A binder for this site on a type III secretion protein from Achromobacter has a mixed chemical problem to solve. The target offers a strand edge and a sheet face rich in hydrophobic side chains, bordered by largely acidic loops, so covering the greasy part also means living next to charge. All structures and binding changes here come from a prediction model and its scoring of the interface, with nothing measured in the lab.

Target sequence: MSISLPAKLTTVAQALGRDGTLFDEQGAGALLVDGTTLLLQYFVEGDTQVLVLAADLGAVAPEARARIYPMMLAGNTSWSSVAGGALALDDTRHHAMLMLRLDLAELGSEALEGRIHAFGDAAVNWRARLELPRDDGAAPPAAQPEQAAFTPANFA

Starting minibinder, 63 residues: MRVFLDGRRGRVRFEDDEGRWYEVEAETPEEVYEKVREVRPEDAEKVLSIVQFMLRFREMMSR

The two are predicted to dock like this:
């Protein structure tokens, strides 16, 4: 059974998709962006039109979990670094994830496109910061200094 | 690359880096890997990884 996509998502798909296609008949699609897998899922919950974005940041090796999981928890205090979403864990596969839920009624097409781009950027940046392997097999970039979304202020 | 698990059970569609579309019939991630390897061996690991994430996400969303 096919899901009817709102015009807003069709517009965004045409702006972001190479041939205008981002969603299947179930309102879902996945794409590989700069070595990171991004998933989009549209659904209707009651009267709310929802888009969920999810990024697979990669497997967290057992020996790295004690370092990585606290970094993810601390990262959730920086709203811009997670694009308004949340760092999360797939505890069955031990993959780090970034997730964001959007209420489509609150966003025009251009703003929605911007949120999707910011989400993708945040996911790629977090994968690199956590030093997790890319999904396209390319060598990971060298670790870079954190771009602070929040800088503590000194008070006298 | 884009990947769809469309509305028919056991069907996976994917796009290669040149924009060409492929379709395989597979019911498990292991079958996805084997079937994709037959048509695009260089993409089989990528498609498997993406499909595993999509299936895991559907499982989490259904709870």
């Amino acid at each position: 059974m096919s899901i009817s996509l709102p015009a807003k998502l069709t517009t965004v798909a045409q702006a972001l998709g190479r041939d205008g296609t981002l969603f299947d008949e179930q309102g879902a699609g996945a794409l590989l962006v700069d070595g990171t897998t991004l998933l989009l899922q549209y659904f209707v919950e009651g009267d709310t039109q929802v888009l969920v974005l999810a990024a697979d940041l990669g497997a967290v090796a057992p020996e790295a979990r004690a370092r990585i999981y606290p970094m993810m928890l601390a990262g959730n205090t920086s709203w811009s670094s997670v694009a308004g979403g949340a760092l999360a864990l797939d505890d069955t596969r031990h993959h780090a994830m970034l997730m964001l839920r959007l209420d489509l009624a609150e966003l025009g097409s251009e703003a929605l496109e911007g949120r999707i781009h910011a989400f993708g950027d945040a996911a790629v940046n977090w994968r690199a910061r956590l030093e997790l392997p890319r999904d396209d097999g390319a060598a990971p970039p060298a670790a870079q200094p954190e771009q602070a979304a929040f800088t503590p202020a000194n008070f006298a | 690359m884009r990947v769809f698990l469309d509305g028919r059970r056991g069907r996976v569609r994917f796009e290669d880096d040149e924009g060409r579309w492929y379709e395989v019939e597979a019911e498990t991630p292991e079958e996805v890997y084997e079937k994709v390897r037959e048509v695009r061996p260089e993409d089989a690991e990528k498609v498997l990884s993406i499909v595993q994430f999509m299936l895991r996400f559907r499982e989490m969303m259904s709870r």

In the starting model, the binder's first strand pairs with the target's backbone at A30 and L32, while its second helix lies across the sheet. Mutations are always in the binder, and each mutant is built on and compared with the best design so far.

## Mutant 1: position 1

M to L at position 1 gives a large predicted loss. This first-strand residue keeps its backbone hydrogen bond to target L32 and now packs against it too, while binder F4 loses touch with target G29. Such small changes don't explain the size of the drop.

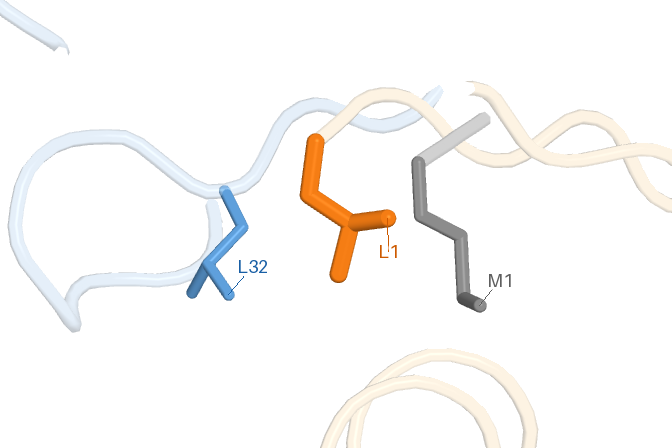
M to L at position 1 beside target L32, with the old side chain gray, the new one orange and target residues blue. Only one of the repeated predictions is pictured each time, with dashes for its possible hydrogen bonds; a bond that most other predictions lack is treated as absent in the text.

## Mutant 2: position 4

With F to T at position 4, predicted affinity decreases sharply. The first-strand phenyl ring lies against target T21, L22, F23, D24 and G29, whereas threonine reaches only D24. The pose shifts and both backbone bonds to target A30 and L32 disappear, suggesting that the ring helps hold the strand in place.

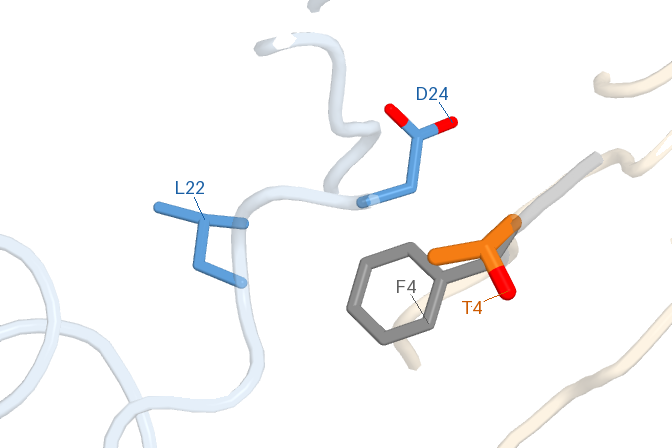
F to T at position 4 near target L22 and D24, with the old binder laid onto the new pose.

## Mutant 3: position 4

F to D at position 4 is far inferior by the score. No reliable pose emerges, so there are no new contacts to read. Plausibly, a short carboxylate cannot replace the ring's surface and is unwelcome beside target D24.

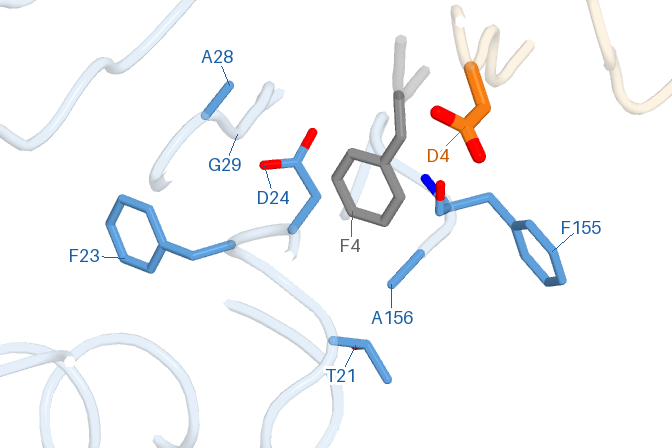
F to D at position 4, with target T21, F23, D24 and G29 among the residues drawn.

## Mutant 4: positions 1, 4, 50 and 56

This mutant combines M to L at position 1, F to M at 4, I to K at 50 and R to K at 56, for a predicted loss. The pose moves: L1 has no stable contact, and M4 leaves the ring's site for target N154 and F155. On the helix, K50 trades packing on target T37 for a hydrogen bond and pairs with target D135, while K56 lacks arginine's salt bridges. The disrupted strand pairing may outweigh the new polar contacts.

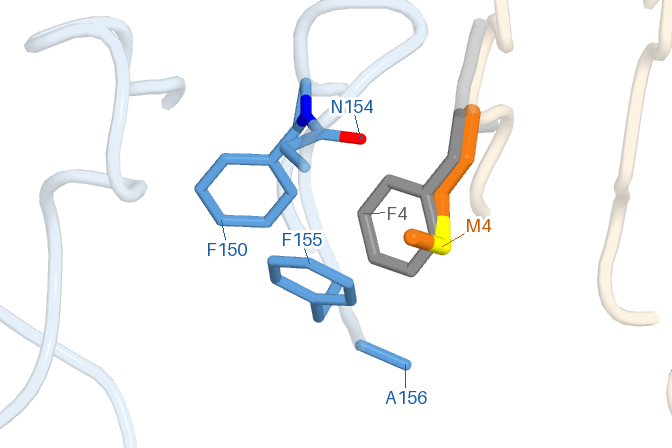
F to M at position 4 near target N154 and F155, with the old binder laid onto the new pose.

## Mutant 5: position 1

Predicted affinity decreases steeply with M to V at position 1. Valine only grazes target L32, and the backbone bonds to target L32 and A30 are both lost. Branched replacements seem to suit this strand end poorly, although leucine fares badly even with those bonds intact.

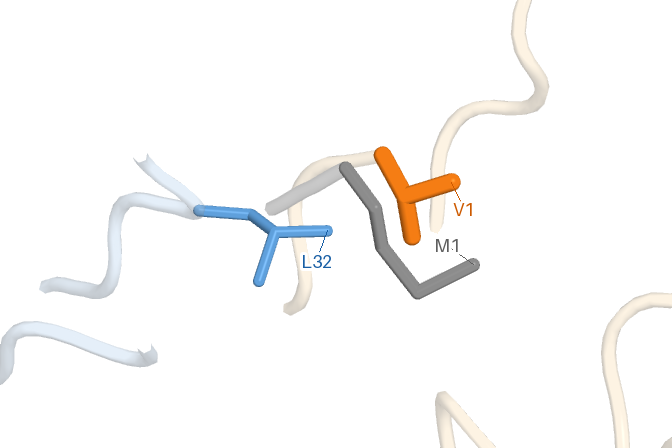
M to V at position 1 beside target L32.

## Mutant 6: positions 4, 6, 53 and 56

Together, F to T at position 4, D to R at 6, F to L at 53 and R to W at 56 are inferior by the score. R6 turns a like-charge encounter with target E25 into a salt bridge, and W56 covers target D90, M97 and M99. However, L53 covers less of the sheet than phenylalanine, T4 makes only glancing contact, and the shifted pose loses its strand pairing. The drop is smaller than with T4 alone, so something among the other mutations may compensate.

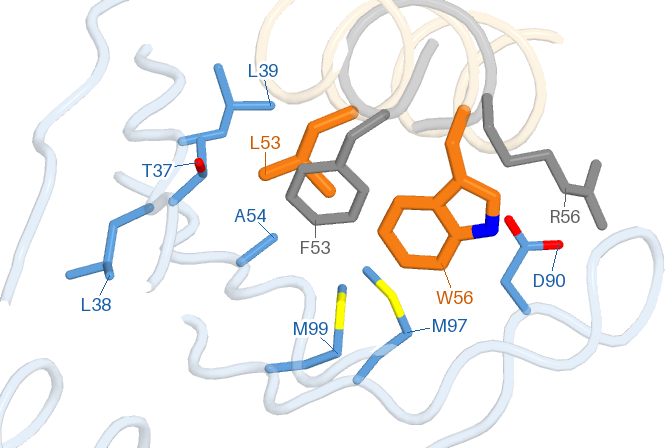
F to L at position 53 and R to W at 56, with target T37, L39, A54, D90, M97 and M99.

## Mutant 7: position 4

F to K at position 4 brings a heavy predicted loss. Lysine hydrogen-bonds to the backbone of target T21 and packs against D24, but gives up L22, F23 and G29. Binder V3 also loses its backbone bond to target A30. A flexible chain is apparently a poor substitute for a broad ring, even with a charge that suits the neighbourhood.

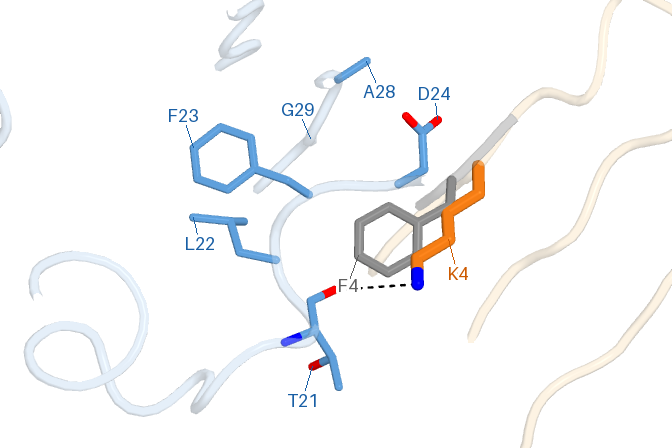
F to K at position 4 beside target T21, L22, F23 and D24.

## Mutant 8: positions 3, 6, 15 and 57

The combination of V to K at position 3, D to E at 6, E to Q at 15 and F to M at 57 is far inferior by the score. The model cannot place this binder with confidence. The mutations alter a paired strand residue, remove the charge facing target R18 and take a ring off target L39, Q41, V52, A54 and M99. Their effects can't be separated.

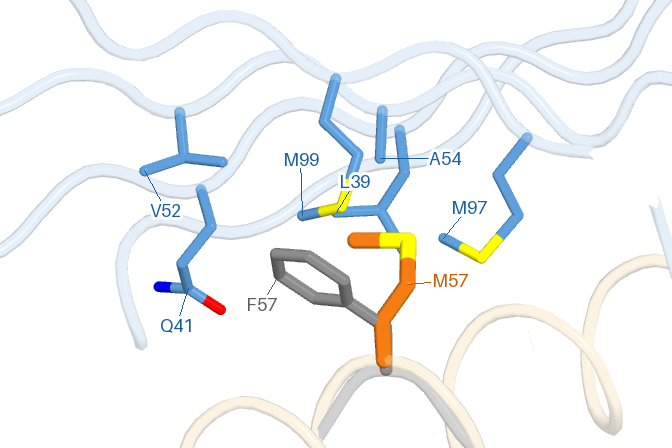
F to M at position 57 near target L39, Q41, V52 and A54, with the mutant laid onto the earlier design's pose.

## Mutant 9: position 53

With F to K at position 53, predicted affinity increases. This helix residue gives up contact with target L39, A54, A55 and M97, but still packs against T37 and D56. It adds a hydrogen bond to the backbone of target D56 and a salt bridge to D135. Lysine probably suits this border between sheet and acidic loop because its hydrocarbon stem can pack while its tip pairs with charge. K53 is carried forward in the best design so far.

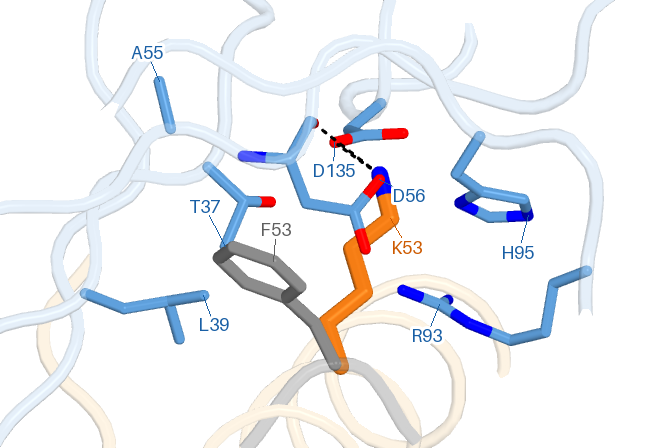
F to K at position 53 with target T37, L39, D56 and D135.

## Mutant 10: position 2

R to P at position 2 produces a predicted loss. Arginine forms a salt bridge with target D19 and a hydrogen bond to the T21 backbone, while proline merely brushes target A30 and L31, and the pose shifts. Losing those polar links is a likely cost, and proline is generally awkward in a strand.

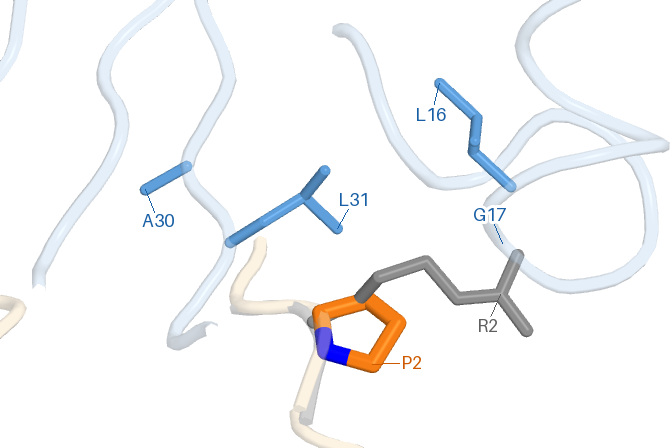
R to P at position 2 near target A30 and L31, with the old binder laid onto the new pose.

## Mutant 11: position 4

F to Y at position 4 is inferior by the score. The ring still rests on target T21, F23 and D24 and gains hydrogen bonds to T21, but no longer packs on L22 or G29. This is milder than the threonine, aspartate or lysine result, suggesting that the ring matters and that a hydroxyl disturbs its fit.

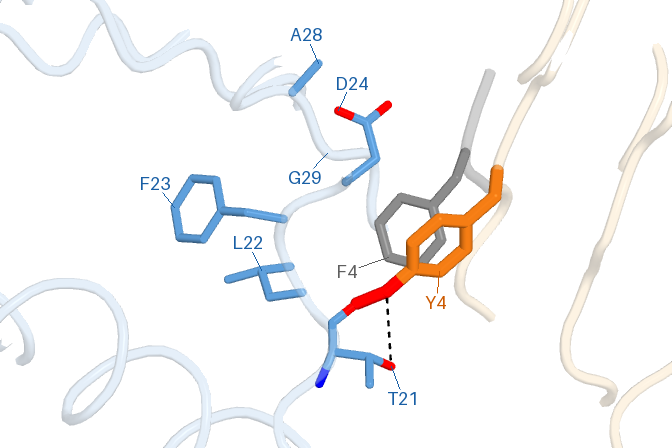
F to Y at position 4 beside target T21, L22, F23, D24 and G29.

## Mutant 12: position 52

Q to E at position 52 yields a predicted gain. Neither side chain at this helix position makes a lasting contact with the target, so the contacts offer no explanation. E52 joins K53 in the best design so far.

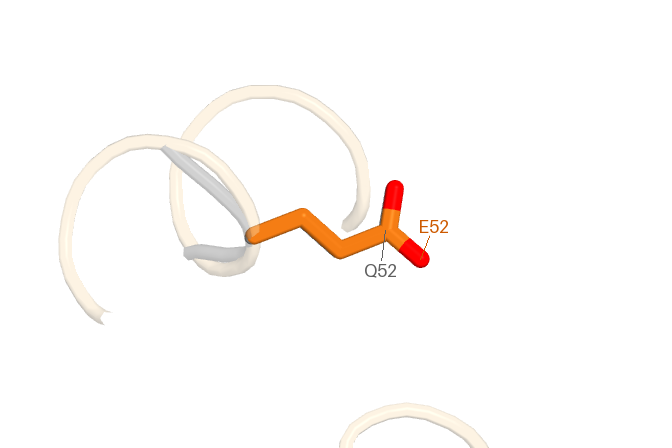
Q to E at position 52, with no target residue close enough to be drawn.

## Mutant 13: positions 2, 4, 53 and 56

Combining R to H at position 2, F to L at 4, K to R at 53 and R to K at 56 makes predicted affinity decrease greatly. R53 and K56 keep the salt bridges to target D135 and D90, respectively, though each loses a hydrogen bond. H2 packs on target L31 without arginine's polar links, and L4 reaches only target F23 and D24. The strand mutations are reasonable suspects, but neither is isolated here.

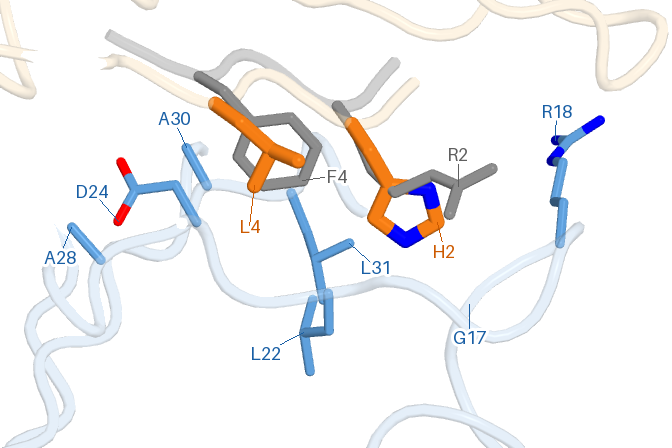
R to H at position 2 and F to L at 4, with target R18, L22, D24 and L31.

## Mutant 14: positions 5, 55, 56 and 63

The set L to F at position 5, L to M at 55, R to V at 56 and R to T at 63 is superior by the score. Position 5 still only skims target D24, and positions 55 and 63 make no persistent contact. V56 gives up the salt bridge to target D90 and the hydrogen bond to T92, but keeps packing against R93 without placing a positive charge beside it. Elsewhere, binder R13 gains a salt bridge to target E25, and binder K53 loses its hydrogen bond to the target D56 backbone. Relieved repulsion may help, though no single mutation can be credited. All four are carried forward.

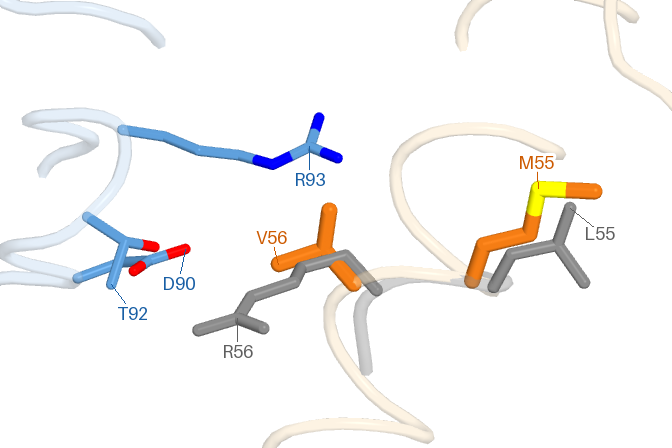
R to V at position 56 and L to M at 55, with target D90, T92 and R93.

## Mutant 15: positions 4, 13, 17 and 54

A large predicted loss follows F to I at position 4, R to E at 13, D to E at 17 and M to V at 54. In a shifted pose, I4 touches only target T21, and V54 keeps target L39 but loses G29 and A30. E13 swaps target E25 for R18 as its partner, E17 leaves target A156, and binder R2 loses its polar links. Smaller side chains at 4 and 54 may leave the area around target G29 poorly filled.

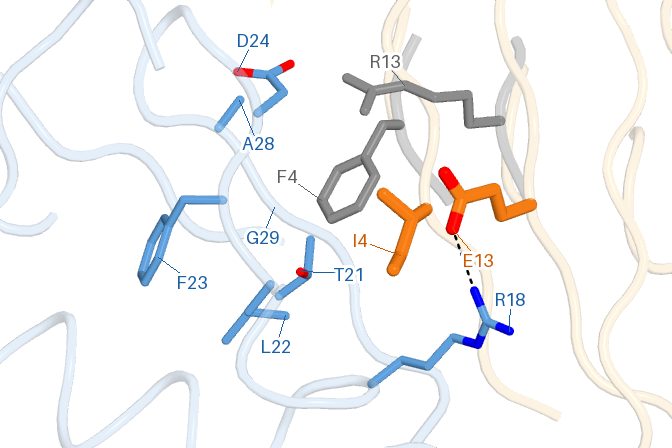
F to I at position 4 and R to E at 13, with target R18, T21, F23, D24 and G29.

## Mutant 16: positions 1, 5, 8 and 50

With M to L at position 1, F to Y at 5, R to Y at 8 and I to F at 50, the design is far inferior by the score. No dependable pose is found. Positions 5 and 8 had only slight contact, whereas I50 sat against target L32 and T37, where a ring might crowd. L1 is already costly alone in the starting design, so the others need not be responsible.

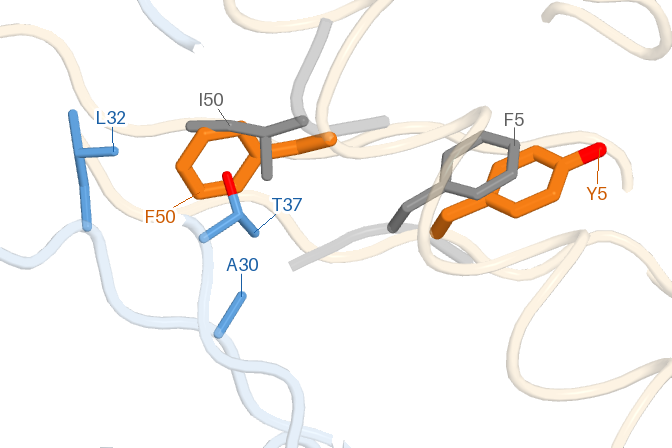
I to F at position 50 and F to Y at 5, with target A30, L32 and T37.

## Mutant 17: position 1

M to R at position 1 causes a major predicted loss. Arginine keeps the backbone bond to target L32 and packs against it, but loses the backbone bond that methionine makes to target F155 in the best design so far. Taken with leucine and valine, this suggests a preference for a neutral, unbranched chain, although the contacts only partly account for it.

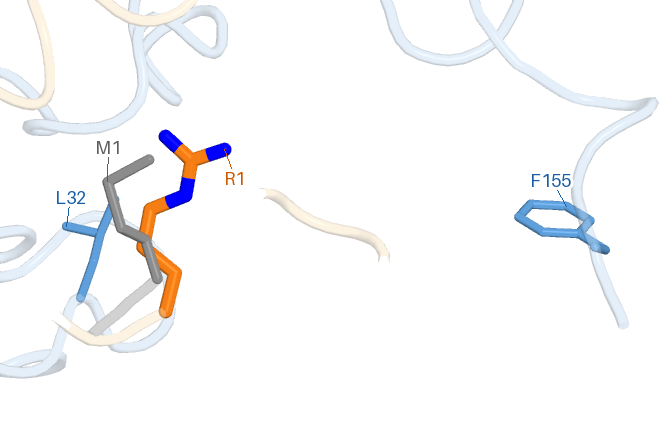
M to R at position 1 beside target L32 and F155.

## Mutant 18: positions 2, 19, 46 and 58

Predicted affinity decreases markedly with R to Y at position 2, G to S at 19, K to R at 46 and R to H at 58. Y2 packs against target G17, R18, L22 and L31 and bonds to the L16 backbone, but forfeits the links to D19 and T21. S19 hydrogen-bonds to target R18 and H58 packs on target A28, while R46 loses target L32. Binder W21 also loses its hydrogen bond to target D19, so leaving that acid without these partners may contribute.

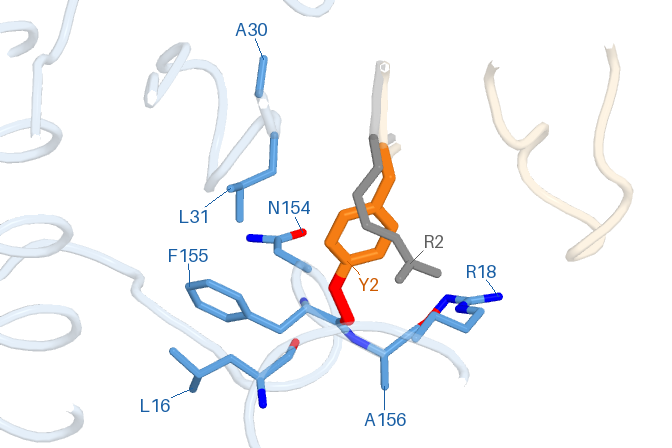
R to Y at position 2 near target L16, R18, A30 and L31.

## Mutant 19: positions 8, 13, 15 and 54

R to Q at position 8, R to H at 13, E to Q at 15 and M to Y at 54 add up to a large predicted loss. Q8 hydrogen-bonds to target Q26, and Y54 to target D24, but the tyrosine loses methionine's packing on target G29 and L39. Salt bridges from binder positions 2, 13 and 15 to target D19, E25 and R18 all vanish. The new hydrogen bonds seem insufficient compensation.

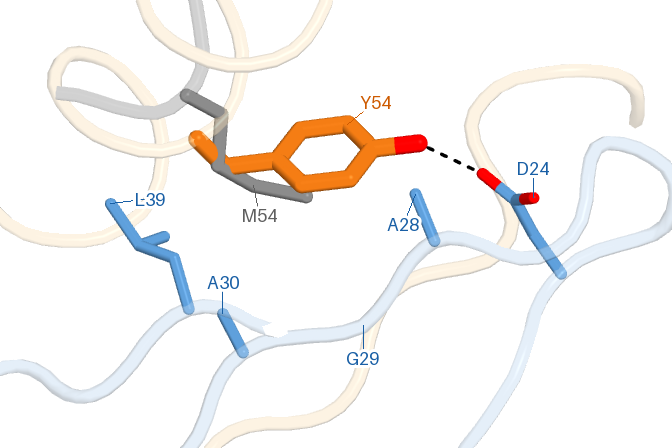
M to Y at position 54 with target D24, A28, G29, A30 and L39.

## What this target wants from a binder

The best design overall is mutant 14, with a confidently modelled interface and a large predicted gain over the start. It carries F5, E52, K53, M55, V56 and T63.

Final sequence: MRVFFDGRRGRVRFEDDEGRWYEVEAETPEEVYEKVREVRPEDAEKVLSIVEKMMVFREMMST

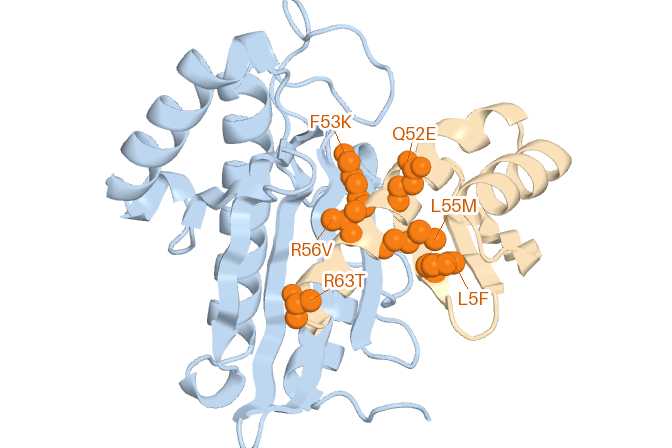
The final complex, with the target pale blue, the binder pale orange and side chains that differ from the start as orange spheres.

The predictions favor a first strand paired with target A30 and L32, with methionine at position 1, arginine at 2 reaching target D19, and an unsubstituted phenyl ring at 4 against target T21 to D24 and G29. Every mutant that changes one of these three residues is inferior by the score.

On the helix, they favor lysine at 53, where the sheet meets target D135. Binder I50, M54, F57 and M61 supply the hydrophobic cover over target L32, L39, V52 and F43, and binder R13 and E15 pair with target E25 and R18, though none of these is tested alone. Position 56 can do without its charge, and glutamate is favored over glutamine at 52 for reasons the contacts don't reveal.

The changes to avoid, according to the predictions, are those that loosen the strand pairing, shrink or add polarity to the ring at position 4, or trade the links to target D19 for extra packing.